# Fitting a nanobody to a DUF302 protein

The surface this nanobody covers is mostly helical, with a little loop at its margins, and it mixes charged, polar and hydrophobic side chains. It belongs to the target, a DUF302 domain-containing protein from Gemella, of which this sequence may be a single domain.

Target: MEKYLINDEFVNVKSRIEEYLEKNNIHQFLNINQGEYAKNVDLELEDIQYVIFGNPKVGTLLMQDDLYLSFNLPLKLLLIKREDKTEVLYEKPTSWLKEDHSDRIKEILPKMDNLYLDIIKHLEA

Starting nanobody: EVQLVESGGGLVQPGGSLRLSCAASGVTGRILFMGWFRQAPGKGREFVATHPSFNGLDRTNYADSVKGRFTISRDNAGNSVYLQMNSLRAEDTAVYYCLFDLDKDGDYFLGDTYWGQGTQVTVSS

Backbone model:
């Protein structure tokens, strides 16, 4: 699990991620706001949100080669509010690699690792 | 036409070091990332390391099997990538391929990937 502390407010970090994804033609499938769900049942929780994203064509090609990557895909970032800062967490896609994976999986998962690193760099600028 | 040429391979004893170089020519457009893969006899290509399109050494990505022993870097002109290999082991024996991934129409995952012809690294006592 990779973890970064971003010196920016939760709402700003969320918005900057969404803008980055749109600019790079990366589809945003879903946002899951755990803090809002807690409020809906009258419980307290820090702001915690998944940003769930990917490219449907790329994801489908990977899952055709290994259906069990459907447990790991689509890609996601977890955002956690930390006072005036934001933690950003993800699992490195190359940690899913197996010896018997296709050349296509072995080529694409490192590209997905780099997308996360590019997003983090964008947030830290 | 993009061409990648690897060099720096050879025969080395366990615990030794090698520095691989990859020079690109004919690069037109934006490089998304550069990297190194390896292929041992009878196995598929294995991810080794990637360097993203930005200048940030703490954002480089490594396979777990080489982390702490290998270092990827690039030159300031941006058309060469290097792999410093230290504390080499017999299991590092493989043909090492460099790759450049170029932006194609803003599609982060489906850009054009170019491979070199490979350079042999043999670690033997």
């Amino acid at each position: 699990m990779e973890k970064y502390l971003i010196n920016d407010e939760f709402v700003n970090v969320k918005s900057r991620i969404e803008e980055y994804l749109e600019k790079n033609n990366i589809h945003q499938f879903l946002n899951i706001n755990q803090g809002e769900y807690a409020k809906n049942v009258d419980l307290e929780l820090e702001d915690i949100q998944y940003v769930i994203f990917g490219n449907p064509k790329v994801g489908t090609l990977l899952m055709q080669d290994d259906l069990y990557l459907s447990f790991n895909l689509p890609l996601k970032l977890l955002l956690i509010k930390r006072e005036d800062k934001t933690e950003v967490l993800y699992e490195k896609p190359t940690s899913w690699l197996k010896e018997d994976h296709s050349d296509r999986i072995k080529e694409i998962l490192p590209k997905m690792d780099n997308l996360y690193l590019d997003i983090i760099k964008h947030l830290e600028a | 036409e993009v061409q990648l040429v690897e060099s720096g391979g050879g025969l080395v004893q366990p615990g030794g070091s090698l520095r691989l170089s990859c020079a690109a020519s004919g690069v037109t457009g934006r490089i998304l990332f550069m990297g190194w893969f390896r292929q041992a006899p009878g196995k598929g290509r294995e991810f080794v390391a990637t360097h993203p399109s930005f200048n940030g050494l703490d954002r480089t990505n490594y396979a777990d099997s080489v982390k702490g022993r290998f270092t990827i870097s690039r030159d300031n002109a941006g058309n060469s990538v290097y792999l410093q290999m230290n504390s080499l082991r017999a299991e590092d024996t493989a043909v090492y391929y460099c790759l450049f991934d170029l932006d194609k129409d803003g599609d982060y995952f489906l850009g054009d990937t170019y491979w070199g012809q490979g350079t042999q690294v043999t670690v033997s006592s």

Every structure and binding effect here is computed, not measured. Residues are numbered sequentially along each chain, without an antibody numbering scheme. All replacements are in the nanobody, whose binding loops are CDR1, CDR2 and CDR3. Each mutant is made from the working design, the best so far, and compared with it.

## 1. What does aspartate in place of Tyr108 do?

The starting design has no reliably modelled position on the target, so this CDR3 tyrosine has no known partners. The mutant ranks lower. Its placement is also uncertain, leaving no contacts to explain why.

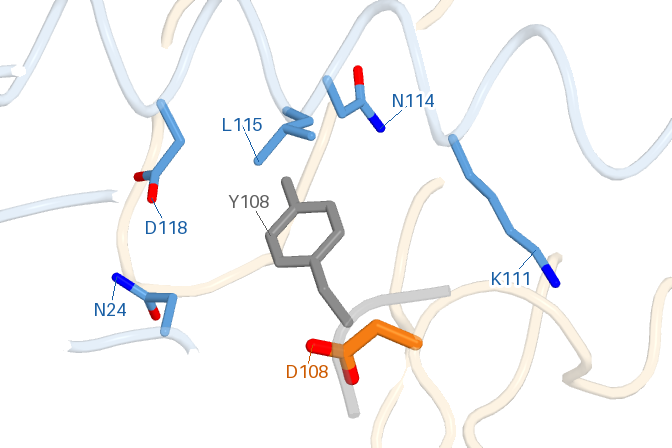
Aspartate in place of Tyr108 with target Lys111, Asn114 and Leu115; in close-ups the old side chain is gray, the new one orange and target residues blue. In every panel, a dashed line is a polar contact in that particular model; only those that persist from model to model count as bonds in the text.

## 2. How does tyrosine in place of Gly106 fare?

Gly106, also in CDR3, has no dependable contacts. The mutant is predicted to bind worse and remains unsettled on the target. The loop may need glycine's flexibility, but that is a guess.

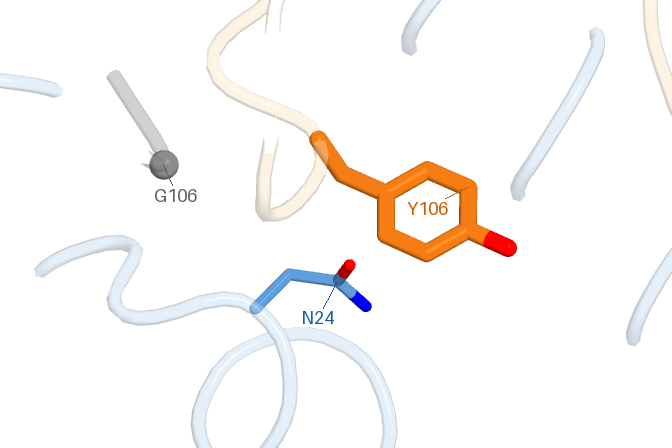
Tyrosine in place of Gly106 with target Asn24, the old binder overlaid on the new pose.

## 3. What about isoleucine in place of Asp101?

This makes an acidic CDR3 residue, its partners still unknown, hydrophobic. The modelled interaction gets weaker, and no trustworthy pose emerges to suggest a reason.

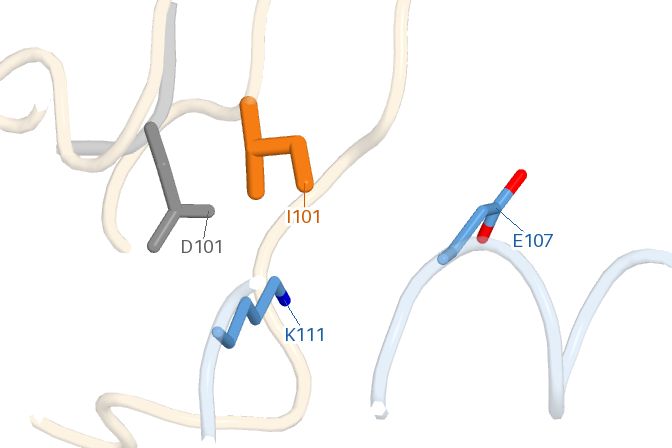
Isoleucine in place of Asp101 with target Glu107 and Lys111.

## 4. What if arginine in place of Phe33 accompanies isoleucine in place of Asp101?

Neither CDR1's Phe33 nor Asp101 has established contacts. The pair ranks lower. With placement still unresolved, arginine's own effect is unclear.

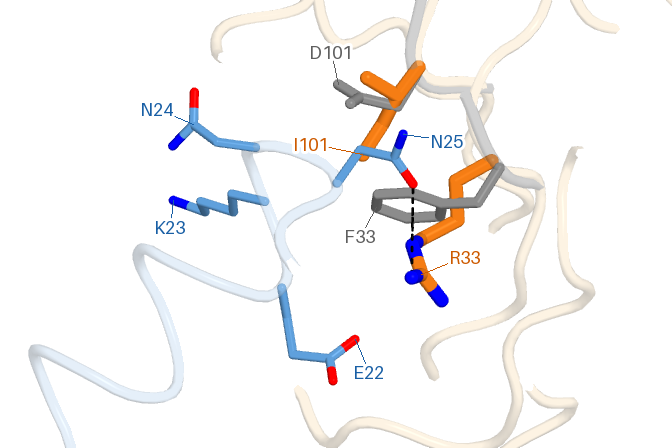
Arginine in place of Phe33 and isoleucine in place of Asp101 with target residues Glu22 to Asn25, the old binder overlaid on the new pose.

## 5. What comes of asparagine in place of Arg59?

Arg59 lies in CDR2, again without known partners. The replacement is predicted to strengthen binding and enters the working design. Asn59 just grazes the target's Leu117, Lys121 and Glu124. A short, neutral side chain may sit more easily beside that lysine.

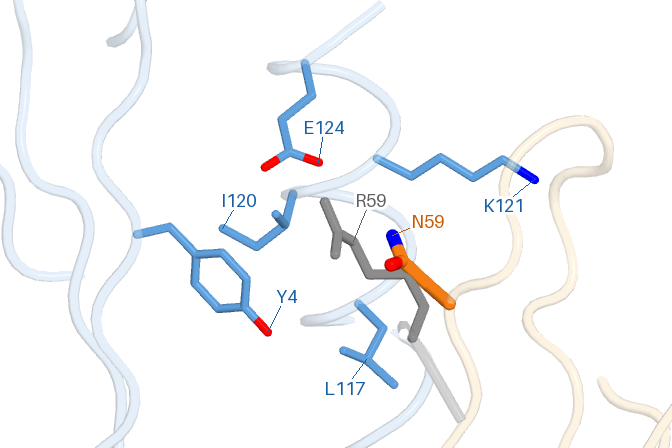
Asparagine in place of Arg59 with target Leu117, Lys121 and Glu124.

## 6. What happens with asparagine in place of Pro52?

This CDR2 proline only brushes the target's Asn114 and Asp118. The mutant ranks far higher and becomes the working design.

Asn52 rests against target Asn114, and the whole nanobody shifts. Its Asn55 now hydrogen-bonds to target Asp118, while the framework backbone at Gly44 and Arg45 bonds to target Glu99 and Lys106, respectively. Binder Arg30 lets go of target Asn24, and Tyr108 leaves both Asn24 and Ile26. Removing proline's rigid ring plausibly lets CDR2 settle into a better fit.

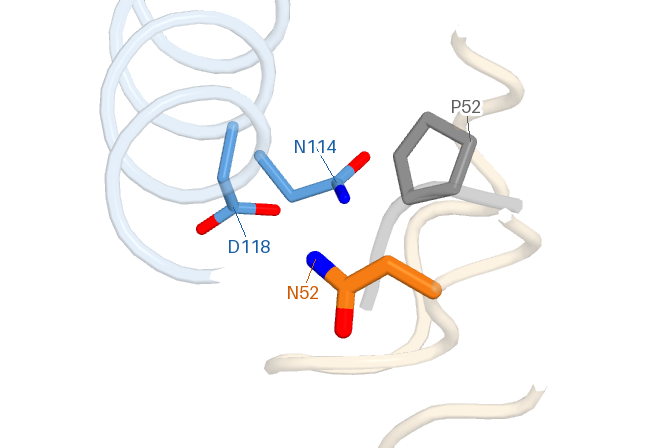
Asparagine in place of Pro52 with target Asn114 and Asp118.

## 7. What follows from methionine in place of Phe33, threonine in place of Ser53 and leucine in place of Phe54?

Phe33 lies against the target's Pro110 and Lys111. In CDR2, Ser53 has no lasting contact, and Phe54 meets target Asn24 and Asp118. The modelled interaction gets stronger, so all three are kept.

Met33 retains the same partners, Thr53 stays free, and Leu54 keeps Asp118. Binder Phe37, Asn59 and Thr113 gain packing with target Lys106, Asp118 and Glu107, respectively. Slimmer hydrophobic side chains may allow a closer approach, though no single replacement can take the credit.

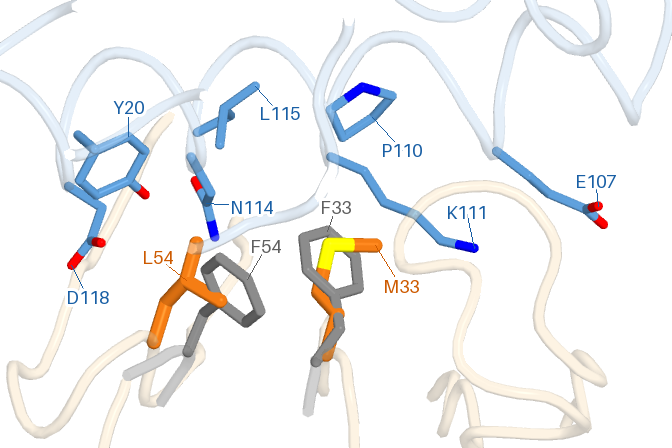
Methionine in place of Phe33 and leucine in place of Phe54 with target Pro110, Lys111, Leu115 and Asp118.

## 8. How does phenylalanine in place of Tyr108 compare?

Tyr108 leans on target Lys111 and hydrogen-bonds to its backbone. The mutant is predicted to bind worse. The ring still packs, but the bond disappears, and binder Asn59 loses touch with target Asp118. Tyrosine's hydroxyl, which phenylalanine lacks, probably helps position the loop.

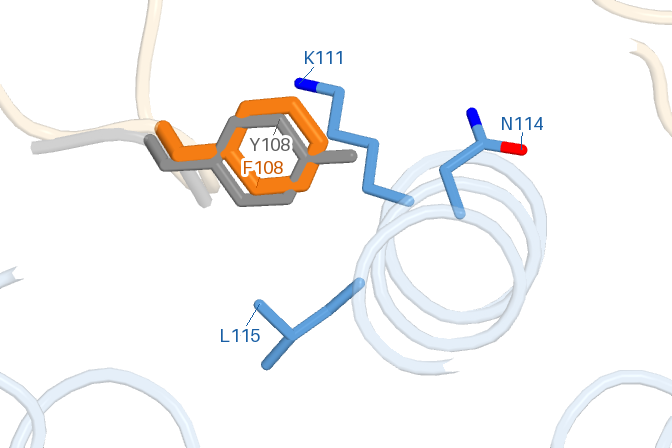
Phenylalanine in place of Tyr108 with target Lys111, Asn114 and Leu115.

## 9. What is the effect of glycine in place of Phe109?

This CDR3 ring nestles among the target's Val58, Lys111 and Met112, and its backbone hydrogen-bonds to Lys111. Predicted binding becomes much weaker. The nanobody can no longer be placed with confidence, suggesting that the ring is a hydrophobic anchor. Glycine may also loosen the loop.

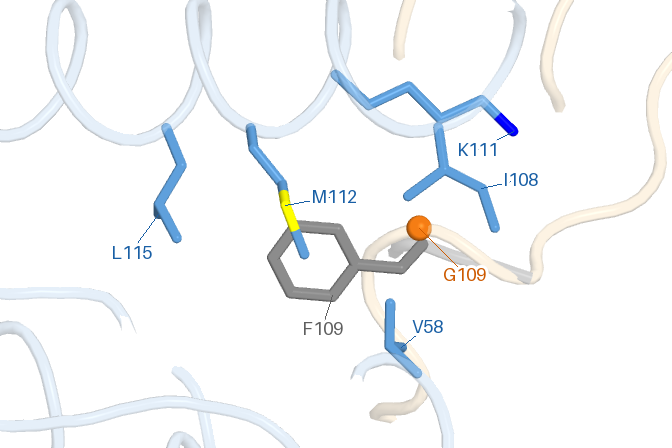
Glycine in place of Phe109 with target Val58, Lys111 and Met112.

## 10. What does lysine in place of Leu57 do?

Leu57 of CDR2 rests on the target's Lys121. The mutant ranks higher and is carried forward.

Lysine keeps that packing and adds a salt bridge to target Asp118. Binder Asn59 trades its contact with Asp118 for hydrogen bonds to target Asn114 and Lys121, and Tyr108 also bonds to Asn114. Lysine seems suited here because its hydrocarbon stem can pack like leucine while its charged tip reaches the acid.

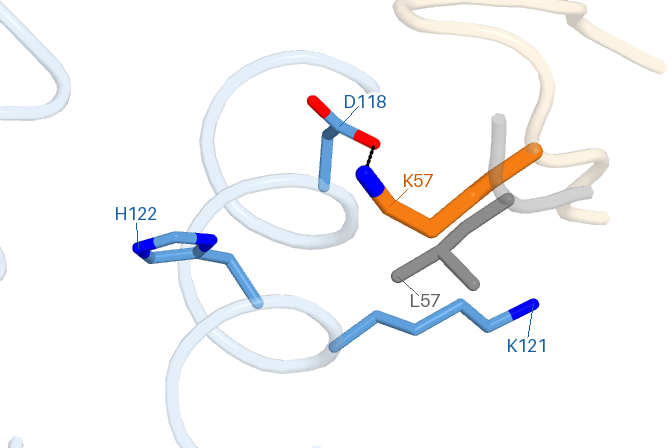
Lysine in place of Leu57 with target Asp118, Lys121 and His122.

## 11. And arginine in place of Lys104?

Lys104, in CDR3, makes no persistent contact with the target. Predicted binding is essentially unchanged, and the working design keeps lysine. Arginine finds no partner either and carries the same charge, which probably explains the tie.

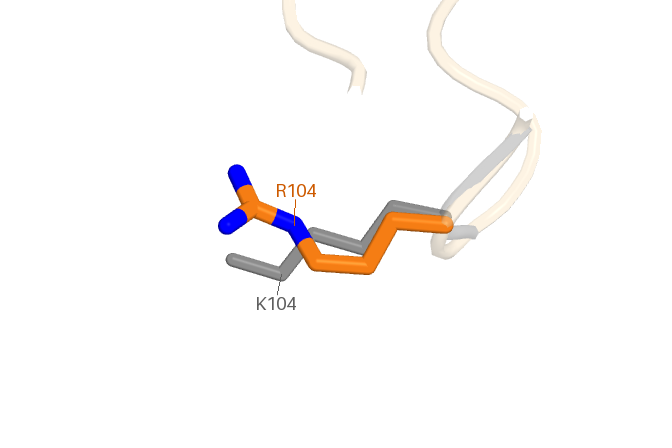
Arginine in place of Lys104, with no target residue close enough to draw.

## 12. How do proline in place of Asn55 and glutamine in place of Tyr108 fare?

Asn55 in CDR2 hydrogen-bonds to the target's Tyr20, Asn24 and Asp118. Tyr108 packs against target Lys111 and bonds to both it and Asn114. The mutant is predicted to bind far worse.

Pro55 holds no steady contact, and Gln108 only skims target Lys111 and Leu115. Binder Leu54 loses target Leu115, Lys57 its salt bridge, and Asn59 its bond to Asn114. Proline lacks asparagine's amide and glutamine lacks tyrosine's ring, so either could be responsible.

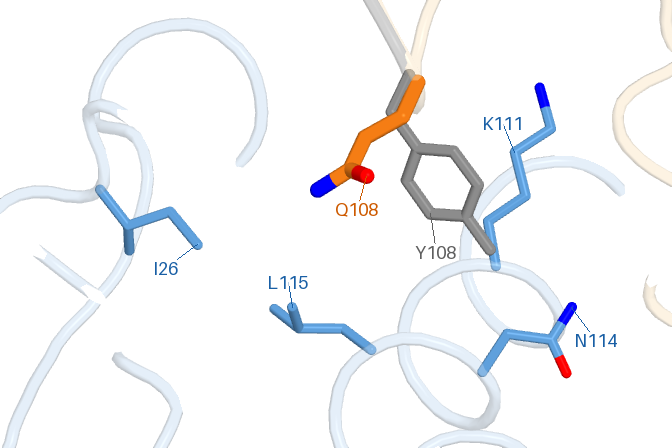
Glutamine in place of Tyr108 with target Lys111, Asn114 and Leu115.

## 13. What about leucine in place of Lys57, arginine in place of Asn59 and phenylalanine in place of Tyr108?

Lys57 pairs with target Asp118 and packs on Lys121. Asn59 bonds to target Asn114 and Lys121 and touches Leu117, while Tyr108 holds Lys111 and Asn114. Together, the replacements rank far lower.

Arg59 takes over the salt bridge and lies along target Leu117, Asp118 and Lys121, but Leu57 and Phe108 hardly reach the target. Binder Thr50 and Thr113 gain hydrogen bonds, while Met33, Asn55 and Asp58 lose contacts. A bridge to Asp118 apparently cannot offset the wider disruption. Each of these residues has already ranked below its alternative, so the cost may be shared.

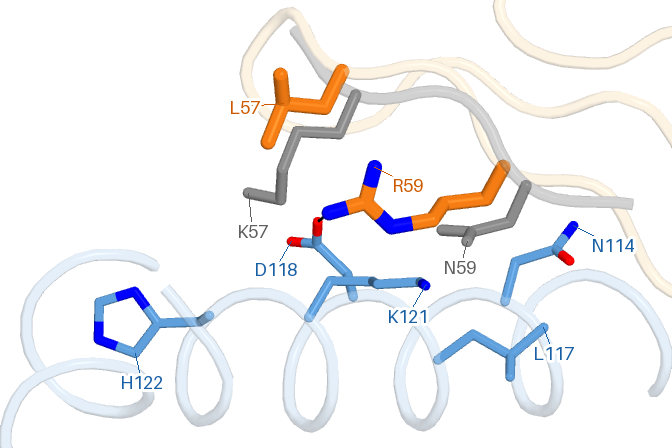
Arginine in place of Asn59 and leucine in place of Lys57 with target Leu117, Asp118 and Lys121.

## 14. What does phenylalanine in place of Tyr108 do alone in this design?

Since Lys57 arrived, Tyr108 has bonded to target Asn114 as well as Lys111. The replacement is predicted to weaken binding. Phe108 keeps only the packing on Lys111, and binder Asn52 gains a bond to Asn114 as Asn59 loses its own. Again, the hydroxyl appears to matter.

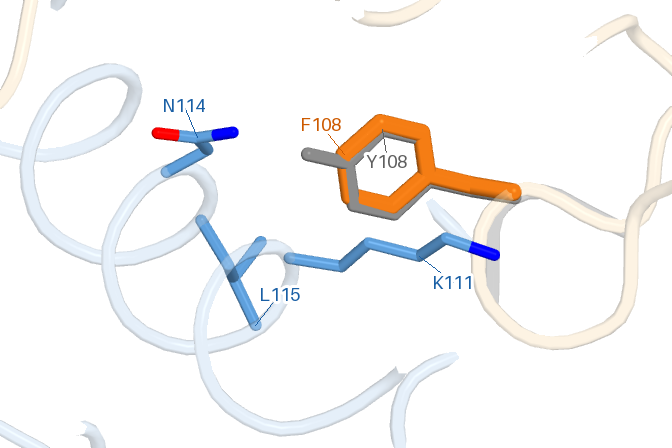
Phenylalanine in place of Tyr108 with target Lys111 and Asn114.

## 15. What comes of glutamate in place of Asp58?

Asp58 in CDR2 hydrogen-bonds to target Lys121 through its own backbone. The mutant ranks about level, and the working design stands. Glutamate makes the same bond, which presumably depends little on side-chain length.

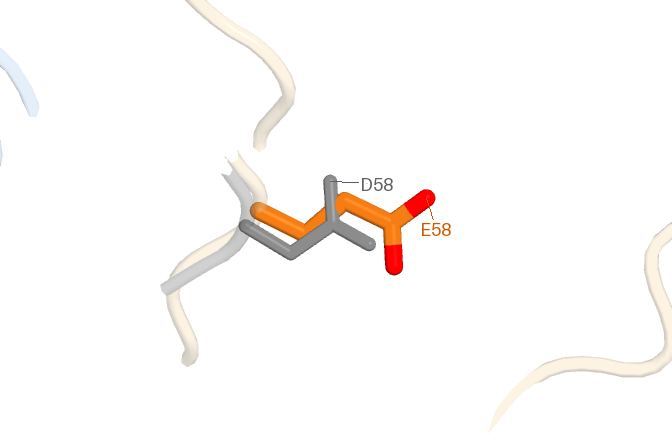
Glutamate in place of Asp58, with no target residue close enough to draw.

## 16. What if tyrosine in place of Leu32 joins glutamate in place of Asp58?

Leu32 in CDR1 has no stable target contact, and Asp58 has its backbone bond to target Lys121. This mutant is predicted to bind better, and both replacements stay.

Glu58 preserves the bond, and binder Lys57 gains packing against target Asp118. Glutamate alone made little difference, which points to Tyr32 or the combination. Yet Tyr32 has no steady partner on the target, so any effect is probably indirect.

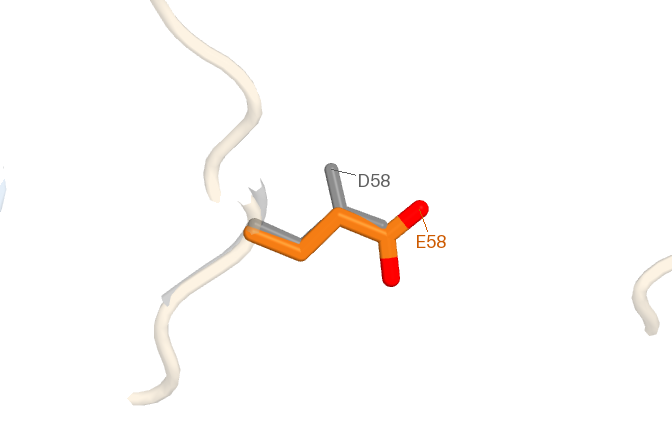
Glutamate in place of Asp58, again without a target residue in drawing range.

## 17. How does isoleucine in place of Leu54 compare?

Leu54 sits against the target's Leu115 and Asp118. The modelled interaction gets weaker. Isoleucine keeps those partners, but binder Asn59 and Tyr108 lose their bonds to target Asn114, which Thr50 picks up, and Lys57 stops packing on Asp118. Branching nearer the backbone may nudge the neighbors out of line.

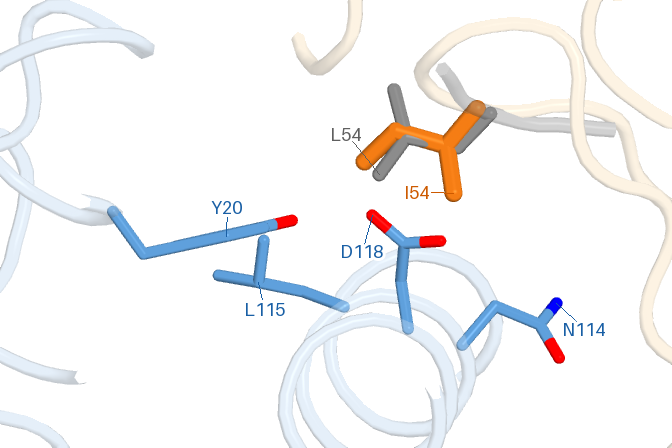
Isoleucine in place of Leu54 with target Asn114, Leu115 and Asp118.

## 18. What happens with glutamine in place of Asn52 and valine in place of Leu54?

Asn52 rests on target Asn114, and Leu54 on Leu115 and Asp118. The mutant ranks far lower.

Gln52 adds hydrogen bonds to target Asn114 and the backbone of Pro110. However, Val54 makes only glancing contact, and binder Asn55 loses its bonds to target Tyr20, Asn24 and Asp118. A longer residue at 52, a shorter branched one at 54, or both may displace the loop.

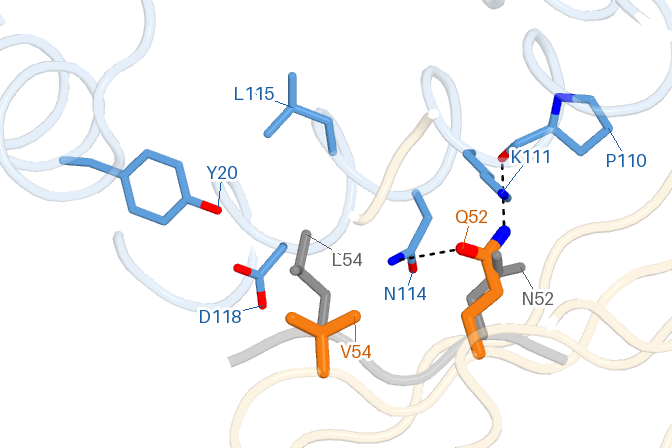
Glutamine in place of Asn52 and valine in place of Leu54 with target Pro110, Asn114, Leu115 and Asp118.

## What this target wants from a binder

The best design is mutant 16, which carries Tyr32, Met33, Asn52, Thr53, Leu54, Lys57, Glu58 and Asn59. It ranks far above the start and has a confidently predicted interface.

Final nanobody: EVQLVESGGGLVQPGGSLRLSCAASGVTGRIYMMGWFRQAPGKGREFVATHNTLNGKENTNYADSVKGRFTISRDNAGNSVYLQMNSLRAEDTAVYYCLFDLDKDGDYFLGDTYWGQGTQVTVSS

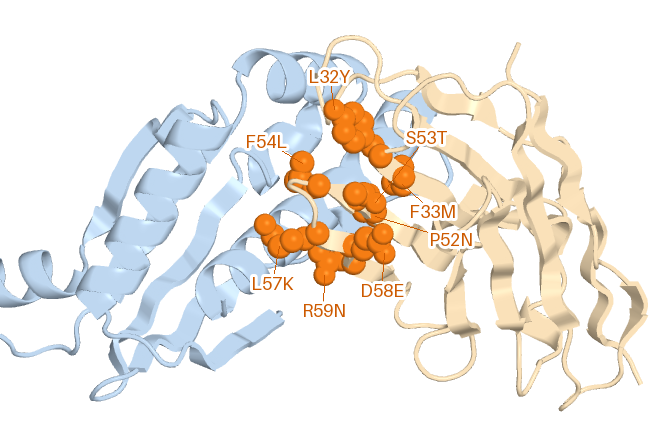
The final complex, with the target pale blue, the binder pale orange and side chains that differ from the start as orange spheres.

The predictions favor a binder that follows the target helix from Lys106 to Lys121. In CDR3, they favor a large hydrophobic residue at 109, where phenylalanine meets target Val58, Lys111, Met112 and Leu115, and tyrosine at 108 for both packing and hydrogen bonding. Binder Asp101 forms a salt bridge with target Lys111, and Met33 in CDR1 covers Pro110 and Lys111.

In CDR2, they favor small amides at 52, 55 and 59, leucine at 54, and lysine at 57 to pair with target Asp118. The framework contributes too, including binder Phe37 and Phe47 against target Pro110 and Trp115 against Glu107, though these positions remain untested.

The modelling argues against proline at 52, isoleucine at 54, glycine at 109 and losing the hydroxyl at 108. It also disfavors combinations that cost Asn55 its hydrogen bonds, even when new bonds appear elsewhere.